# Fitting a nanobody to a Deinococcus thioredoxin family protein

How can a binder cover a greasy patch while also satisfying the polar groups around it? That is the problem at this site on a thioredoxin family protein from Deinococcus. A helix exposes leucine, methionine and valine beside charged side chains, and the following loop offers a glutamine amide and backbone groups that can form hydrogen bonds.

Target sequence: MRDQVRHLTDHDFDTAVQSGKWVVHFTSNNCPPCKAVKAIMAQLSGELPELSFGELNANDNLKTVMVQQVGGYPTVILYANGRPVDLLYGSKSASIYREKAQALAARG

Starting nanobody sequence: DVQLQESGGGSVQAGGSLTLSCTASGLTSSNYAMGWYRQAPGKERELIATIFSRGNPNYKDSVQGRFIITRDNTGDNTKSTVTLQMNRLKPEDTAVYYCNTLNRSTREETWGQGTRVTVSS

A model of the two together, with the target as the first chain:
């Protein structure tokens, strides 16, 4: 059971997300709205322990950002077995993130 | 095959500016990302700036606000030129700088020959 957000890097991103259900927050250092999303991801990781939650800092992990085509922050991408299934650009409310995460958890 | 031609570089005093240029040819689509790596003596090569075909740049913190990456593509997407404008240079920016392309579908990379930048105090 995971109850916190894993820090992903260029070294481990592909291996981590290739299996299971992941909610990944792409963030950057100079990003005030990312603070709110970080707090929401931490909260949801406790509420939905069947999902894996990750965070990737773009400034330290430019290669993953380049491959995943993330062009703005915050961005939350939901993965099922390595494939992106939803993308949320910009800071959204906790209820929006929860709804999307619950939908990911319910997938077969 | 993708070919890279780098130019620019040289020696400059701290606080100065340099511009690096790299032309990629032999591109087969718009699905190539381009970027600049650098390697200081005794250190690992590090990616410092990236740019997509439509101009959304990302930077490592150590160069953010000082370096500007831009990209110009030919209309048929067979060539792209990226430029790295390096401002307010510091001695710690001394490194060999490599232009890089990444095919985002295959993960295949092509590297330039490297361009030395020396920043003296």
């Amino acid at each position: 059971m995971r109850d916190q957000v894993r820090h992903l890097t260029d070294h481990d991103f592909d291996t981590a997300v290739q299996s299971g259900k992941w909610v990944v927050h792409f963030t950057s250092n100079n990003c005030p709205p990312c603070k709110a999303v970080k707090a929401i991801m931490a909260q949801l990781s406790g509420e939905l322990p069947e999902l894996s939650f990750g965070e990737l800092n773009a400034n330290d992990n430019l290669k993953t950002v380049m491959v995943q085509q993330v062009g703005g922050y915050p961005t939350v991408i939901l993965y099922a077995n390595g494939r992106p299934v939803d993308l949320l650009y910009g800071s959204k409310s906790a209820s929006i993130y929860r709804e999307k995460a619950q939908a990911l958890a319910a997938r077969g | 095959d993708v070919q890279l031609q780098e130019s620019g570089g040289g020696s400059v005093q701290a606080g100065g500016s340099l511009t690096l240029s790299c032309t990629a040819s032999g591109l087969t689509s718009s699905n190539y990302a381009m970027g600049w790596y650098r390697q200081a003596p005794g250190k690992e090569r590090e990616l410092i700036a990236t740019i997509f075909s439509r101009g959304n740049p990302n930077y490592k913190d150590s160069v953010q606000g000082r370096f500007i990456i831009t990209r110009d593509n030919t209309g048929d997407n067979t060539k792209s030129t990226v430029t790295l404008q390096m401002n307010r240079l510091k001695p710690e920016d001394t490194a060999v700088y490599y232009c890089n392309t990444l095919n985002r579908s295959t993960r295949e990379e092509t590297w330039g020959q490297g361009t030395r930048v020396t920043v003296s105090s």

All structures and binding outcomes here are computed, not measured. Numbering runs sequentially along each chain and follows no antibody convention.

In the starting model, binder residues A33, T50, F52 and L102 surround target M66, drawing on all three binding loops (CDR1, CDR2 and CDR3). Each mutant is made from the best design so far and compared with it.

## The CDR3 edge

Q: What does the charge reversal R107E in the binder's CDR3 do?

A: It is predicted to impair binding. R107 forms a salt bridge with target D14 and rests against target V67. Glutamate keeps the V67 contact but loses the bridge, and its negative charge probably sits poorly near the aspartate. A new contact between binder F52 and target G71 does not compensate, so R107 stays.

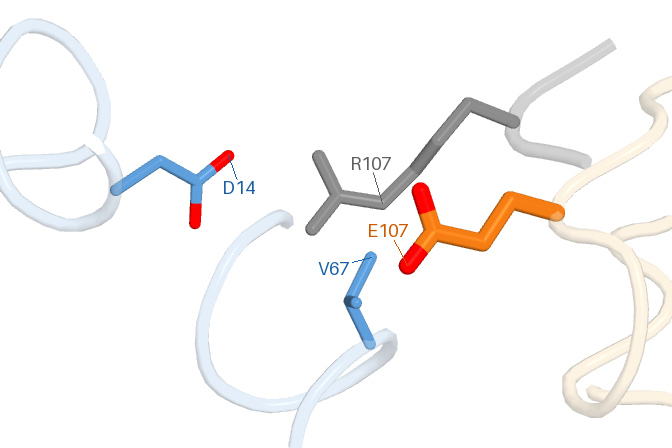
R107E is shown with the old side chain in gray, the new one in orange, and target D14 and V67 in blue. Each close-up shows one of several predicted models, with close polar atoms joined by dashes; the discussion ignores those that don't recur across predictions.

Q: How does R104S, in the same loop, fare?

A: This mutant is a better predicted binder. Arginine lies against target Q69 and hydrogen-bonds to it. Serine still touches Q69 without that bond, while binder N58 gains a hydrogen bond to the backbone of target V70. A short side chain may let the surfaces settle together more easily. R104S is carried forward.

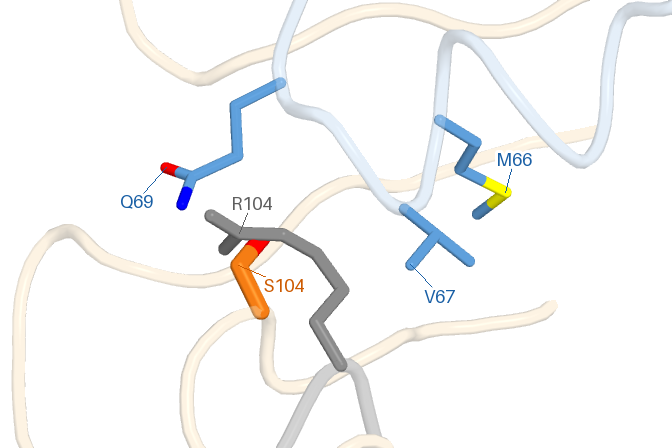
R104S is shown with target M66, V67 and Q69.

## Around the target's methionine

Q: What follows from T50L in CDR2?

A: The calculation favors it. Threonine touches target M66, whereas leucine reaches V65 as well, and binder L47 also comes against M66. The extra nonpolar contact plausibly outweighs the loss of the bond from binder N58 to target V70 and the bridge from binder R107 to target D14. T50L joins R104S in the best design so far.

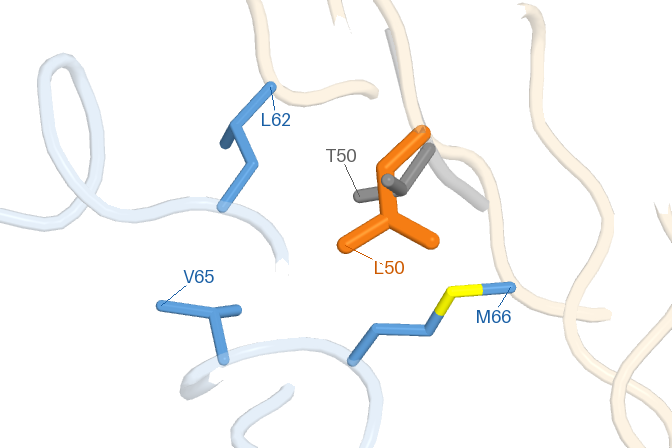
T50L appears beside target L62, V65 and M66.

Q: What is the effect of A33G in CDR1?

A: The replacement is predicted to diminish binding. Alanine's methyl group sits against target M66, which glycine hardly reaches. Binder F52 also loses contact with target V70, although binder S104 gains a hydrogen bond to target Q69. Removing the methyl probably leaves a gap and may loosen the backbone. A33 is kept.

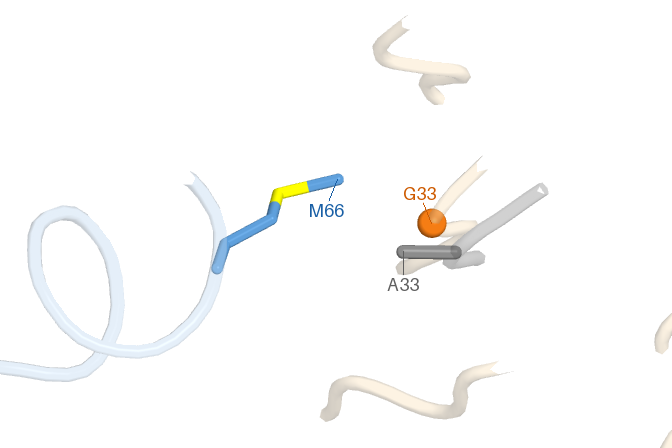
A33G is drawn next to target M66.

## Facing the target's glutamine loop

Q: With L50 present, what does the CDR3 reversal S104R do?

A: It is predicted to be severely damaging. Serine simply touches target Q69, while arginine adds hydrogen bonds to it through both backbone and side chain. Meanwhile, binder F52 loses contact with target V70. These contacts do not readily explain so large a penalty, though confining a long, charged side chain may cost more than its bonds repay. S104 stays.

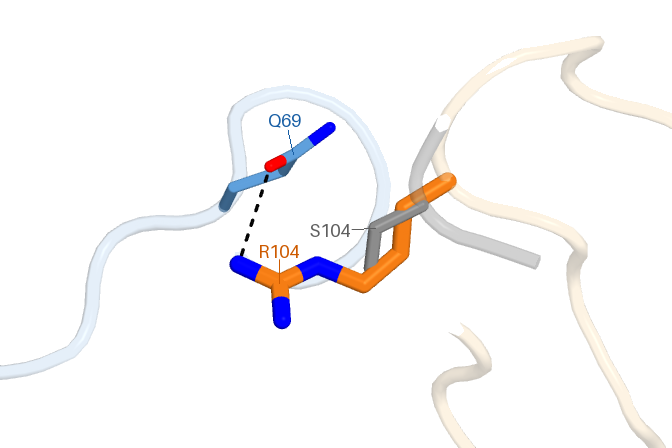
S104R is shown with target Q69.

Q: How does the interface respond to F52W in CDR2?

A: The mutant is a far poorer predicted binder. Phenylalanine lies across target M66, Q69, V70 and G71. With tryptophan, the calculation finds no reliable arrangement of the complex, so new contacts cannot be assigned. The larger ring may simply not fit, and it is not adopted.

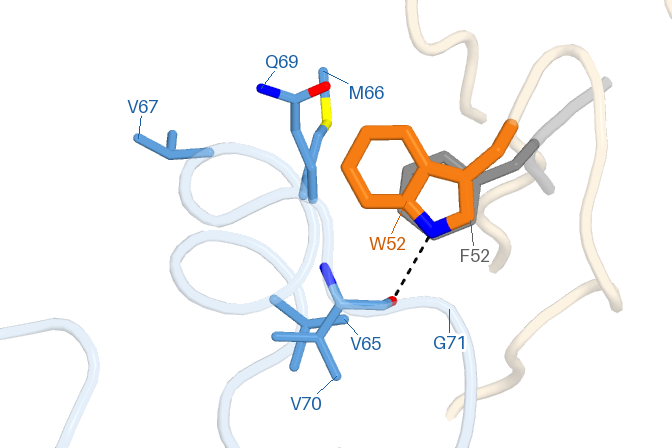
F52W is drawn with target V65, M66, V67, Q69, V70 and G71.

Q: What about F52L at the same position?

A: Leucine is predicted to be tolerated, with little change in binding. It keeps the contacts with target Q69 and V70 and gives up M66 and G71, while binder S104 gains a hydrogen bond to Q69. This suggests that the ring's broad coverage brings little net benefit. The best design so far retains F52.

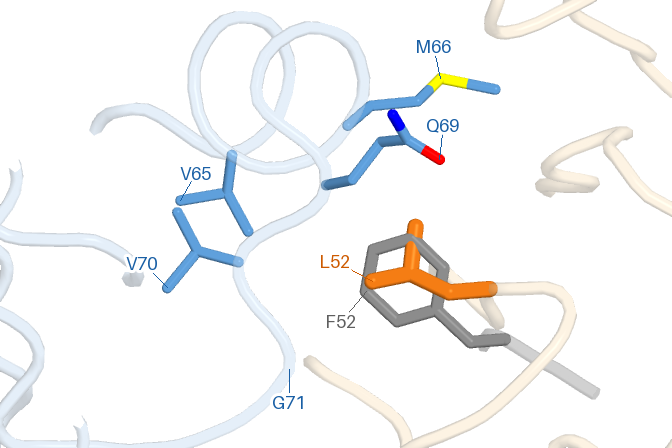
F52L appears with target V65, M66, Q69, V70 and G71.

## Beside the target's lysine

Q: What does E109T in CDR3 do?

A: The calculation strongly disfavors it. E109 forms a salt bridge with target K63, whereas the shorter, neutral threonine makes no lasting contact with the target. Binder framework residue Y37 also loses its hydrogen bond to K63. Depriving the lysine of these polar partners is the likely cost, and a new bond from binder S104 to target Q69 does not offset it. E109 remains.

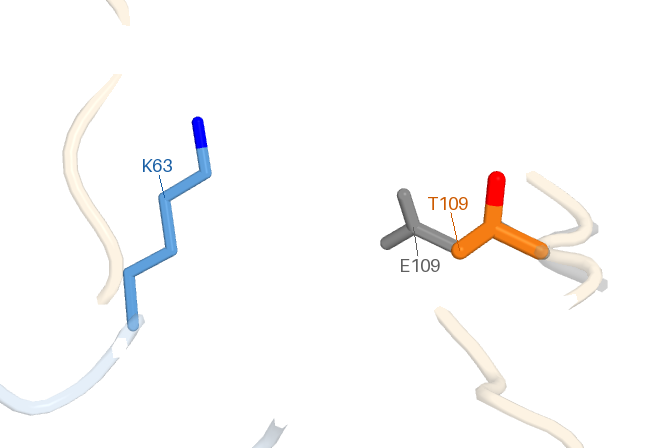
E109T is shown beside target K63.

## The CDR2 face

Q: What is the outcome of F52T?

A: It is predicted to boost binding. Of the target residues that phenylalanine covers, M66, Q69, V70 and G71, threonine touches only Q69. Its neighbors do more, however: binder N31 and the backbone of binder S53 gain hydrogen bonds to Q69. Binder L50 also reaches target L62, while binder L102 loses contact with M66. A small polar residue seems to let CDR1 and CDR2 gather around the glutamine. F52T is carried forward with T50L and R104S.

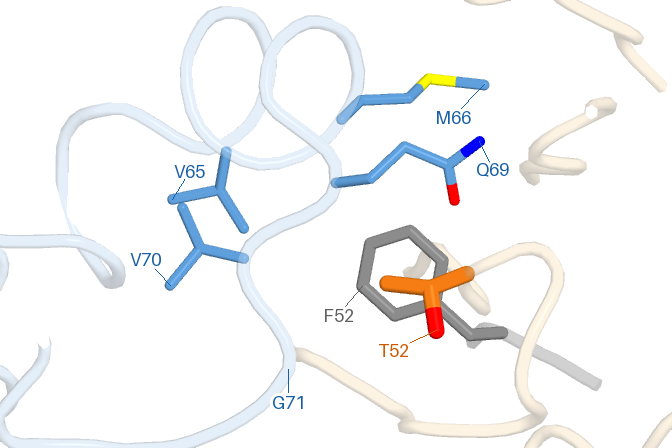
F52T is drawn with target V65, M66, Q69, V70 and G71.

Q: With T52 present, what does the reversal L50T do?

A: The return to threonine is predicted to be advantageous. Leucine touches target L62, V65 and M66, and threonine only M66, so the contacts do not explain the gain. Leucine is favored alongside F52 and threonine alongside T52, which suggests that these nearby positions influence each other's fit. The best design so far now carries just F52T and R104S.

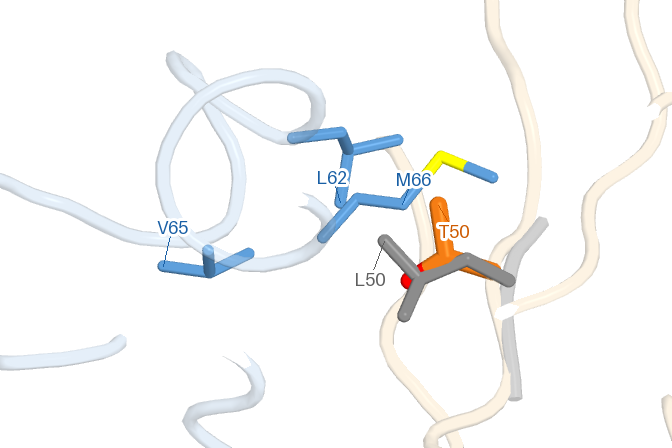
L50T appears beside target L62, V65 and M66.

## Either side of the target's glutamine

Q: How does S104R in CDR3 fare alongside T50 and T52?

A: It is predicted to impair binding. Serine now both touches target Q69 and hydrogen-bonds to it. Arginine stays against Q69 but bonds to the backbone of target V67 instead. Arginine is disfavored in every setting tried, whichever bonds it makes, so its bulk or charge is the likely problem. S104 is retained.

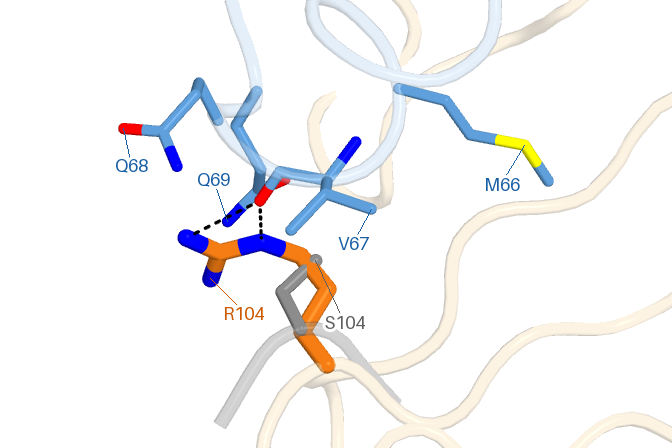
S104R is shown with target M66, V67, Q68 and Q69.

Q: What happens with T52V, which exchanges a hydroxyl for a methyl in CDR2?

A: This replacement is predicted to diminish binding sharply. Both side chains rest against target Q69, and binder N56 trades its packing against target G71 for a hydrogen bond between their backbones. Those changes hardly account for the drop. Because valine and threonine are so alike in shape, the hydroxyl probably matters in this polar setting, although it shows no direct bond to the target. T52 stays.

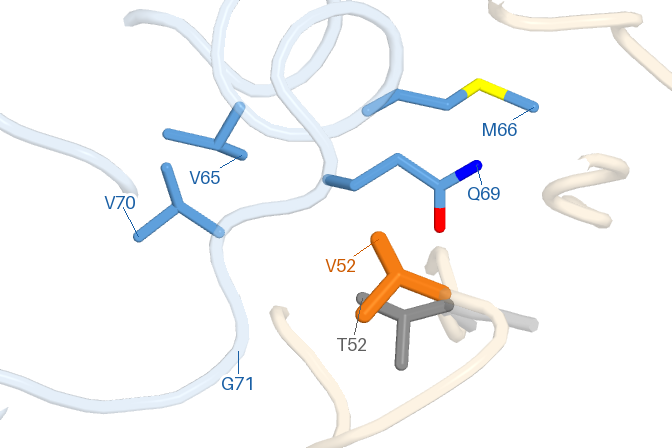
T52V is drawn with target V65, M66, Q69, V70 and G71.

Q: What does S104A, which removes a hydroxyl in CDR3, do?

A: Predicted binding is essentially unchanged. Alanine loses serine's hydrogen bond to target Q69 but remains against that residue. Together with the arginine results, this suggests that being small and uncharged matters more here than making the bond. The best design so far keeps serine.

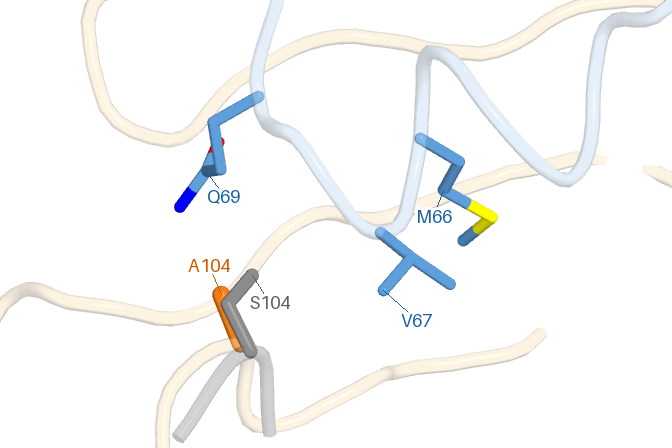
S104A appears with target M66, V67 and Q69.

## Across CDR1 and CDR2

Q: How does T50S in CDR2 fare?

A: The calculation treats it as about neutral. Serine touches target M66 as threonine does, and binder L47 gains contact with M66 too. Threonine's methyl group appears dispensable in this setting, but removing it brings no advantage, so T50 remains.

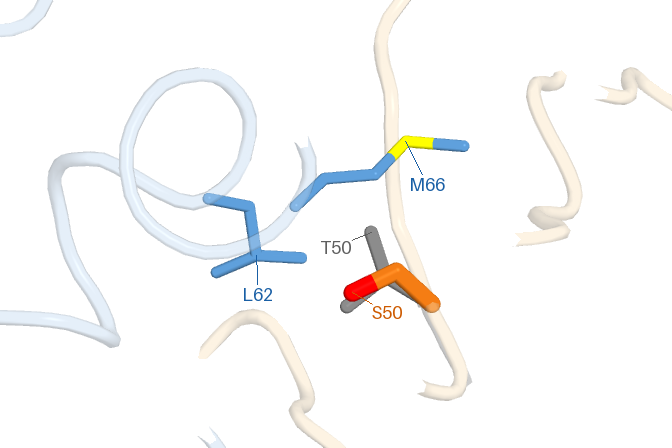
T50S is shown beside target L62 and M66.

Q: What comes of adding a positive charge to CDR1 with N31K?

A: The mutant is predicted to bind about equally well. Asparagine and lysine both hydrogen-bond to target Q69 through their own backbone, which probably explains why the side chain makes little difference. N31 is kept.

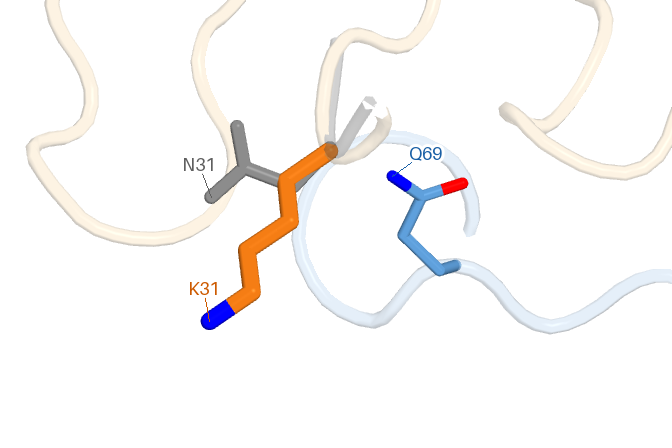
N31K is drawn next to target Q69.

Q: And M34F, also in CDR1?

A: It is predicted to be tolerated, without a gain. Methionine and phenylalanine each only graze target M66, so this position seems to contribute little directly to the interface. The replacement is not carried forward.

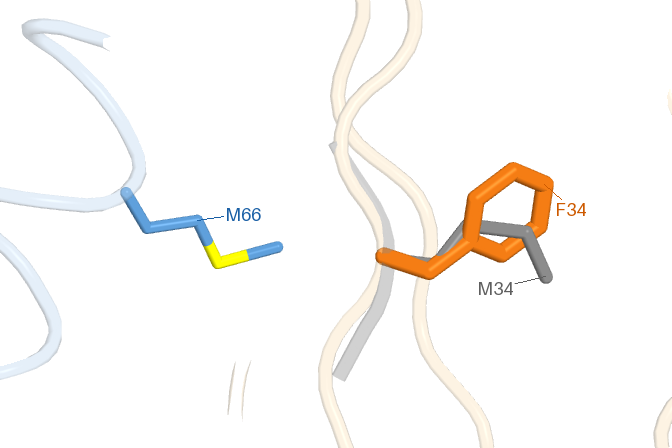
M34F appears with target M66.

Q: What does a negative charge in CDR2, from S53D, do?

A: The calculation shows no clear preference. Serine hydrogen-bonds to target Q69 through both backbone and side chain. Aspartate keeps the backbone bond and lies against Q69 without the side-chain bond. As at position 31, the backbone may supply the useful interaction. S53 stays.

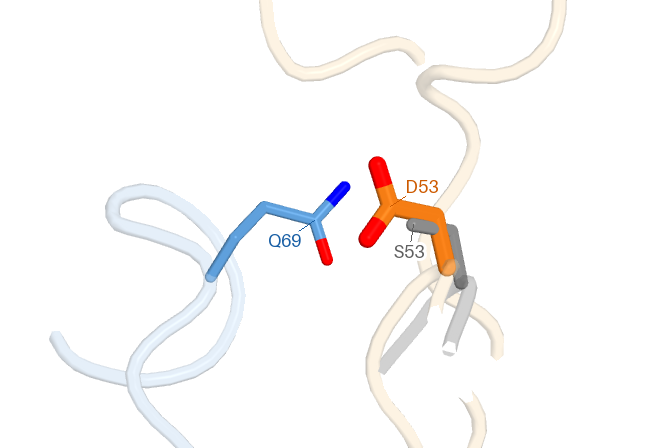
S53D is shown beside target Q69.

## The whole interface

The best design overall carries F52T and R104S. It is a far better predicted binder than the starting nanobody, and its interface is modelled with confidence.

Final nanobody sequence: DVQLQESGGGSVQAGGSLTLSCTASGLTSSNYAMGWYRQAPGKERELIATITSRGNPNYKDSVQGRFIITRDNTGDNTKSTVTLQMNRLKPEDTAVYYCNTLNSSTREETWGQGTRVTVSS

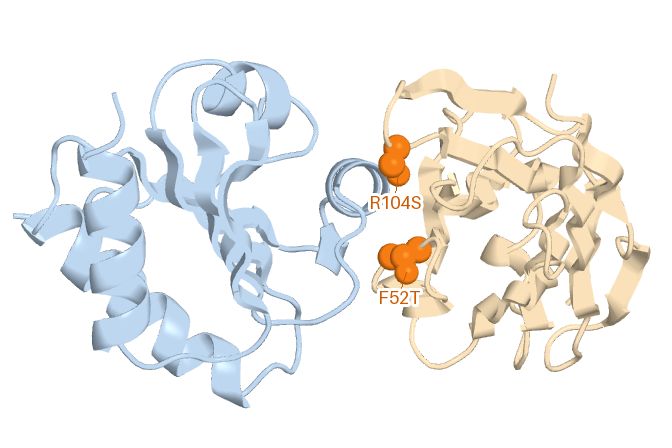
The final complex is shown with the target in pale blue, the binder in pale orange, and the side chains from F52T and R104S as orange spheres.

Over the target's helix, the predictions favor a close, largely nonpolar cover. Binder A33, T50 and L102 surround target M66, and binder L47 lies against target L62 and K63. Position 33 does better with a methyl group than with none. The choice at 50 depends on its setting: leucine is favored beside F52, while threonine or serine serves beside T52.

At the charged edge, the predictions favor complementary partners. Binder E109, supported by Y37, pairs with target K63, and binder R107 pairs with target D14.

Around target Q69, they favor small side chains on the binder: threonine at 52, and serine or alanine at 104. Binder positions 31 and 53 hold Q69 through their backbones and accept the charged replacements tried, while binder N58 bonds to target V70 and Y73.

The choices to avoid, as computed, are arginine at 104, tryptophan or valine at 52, glycine at 33, glutamate at 107 and threonine at 109. A side chain that touches more of this target is not necessarily favored, and a smaller one that lets its neighbors form hydrogen bonds can give the better predicted binder.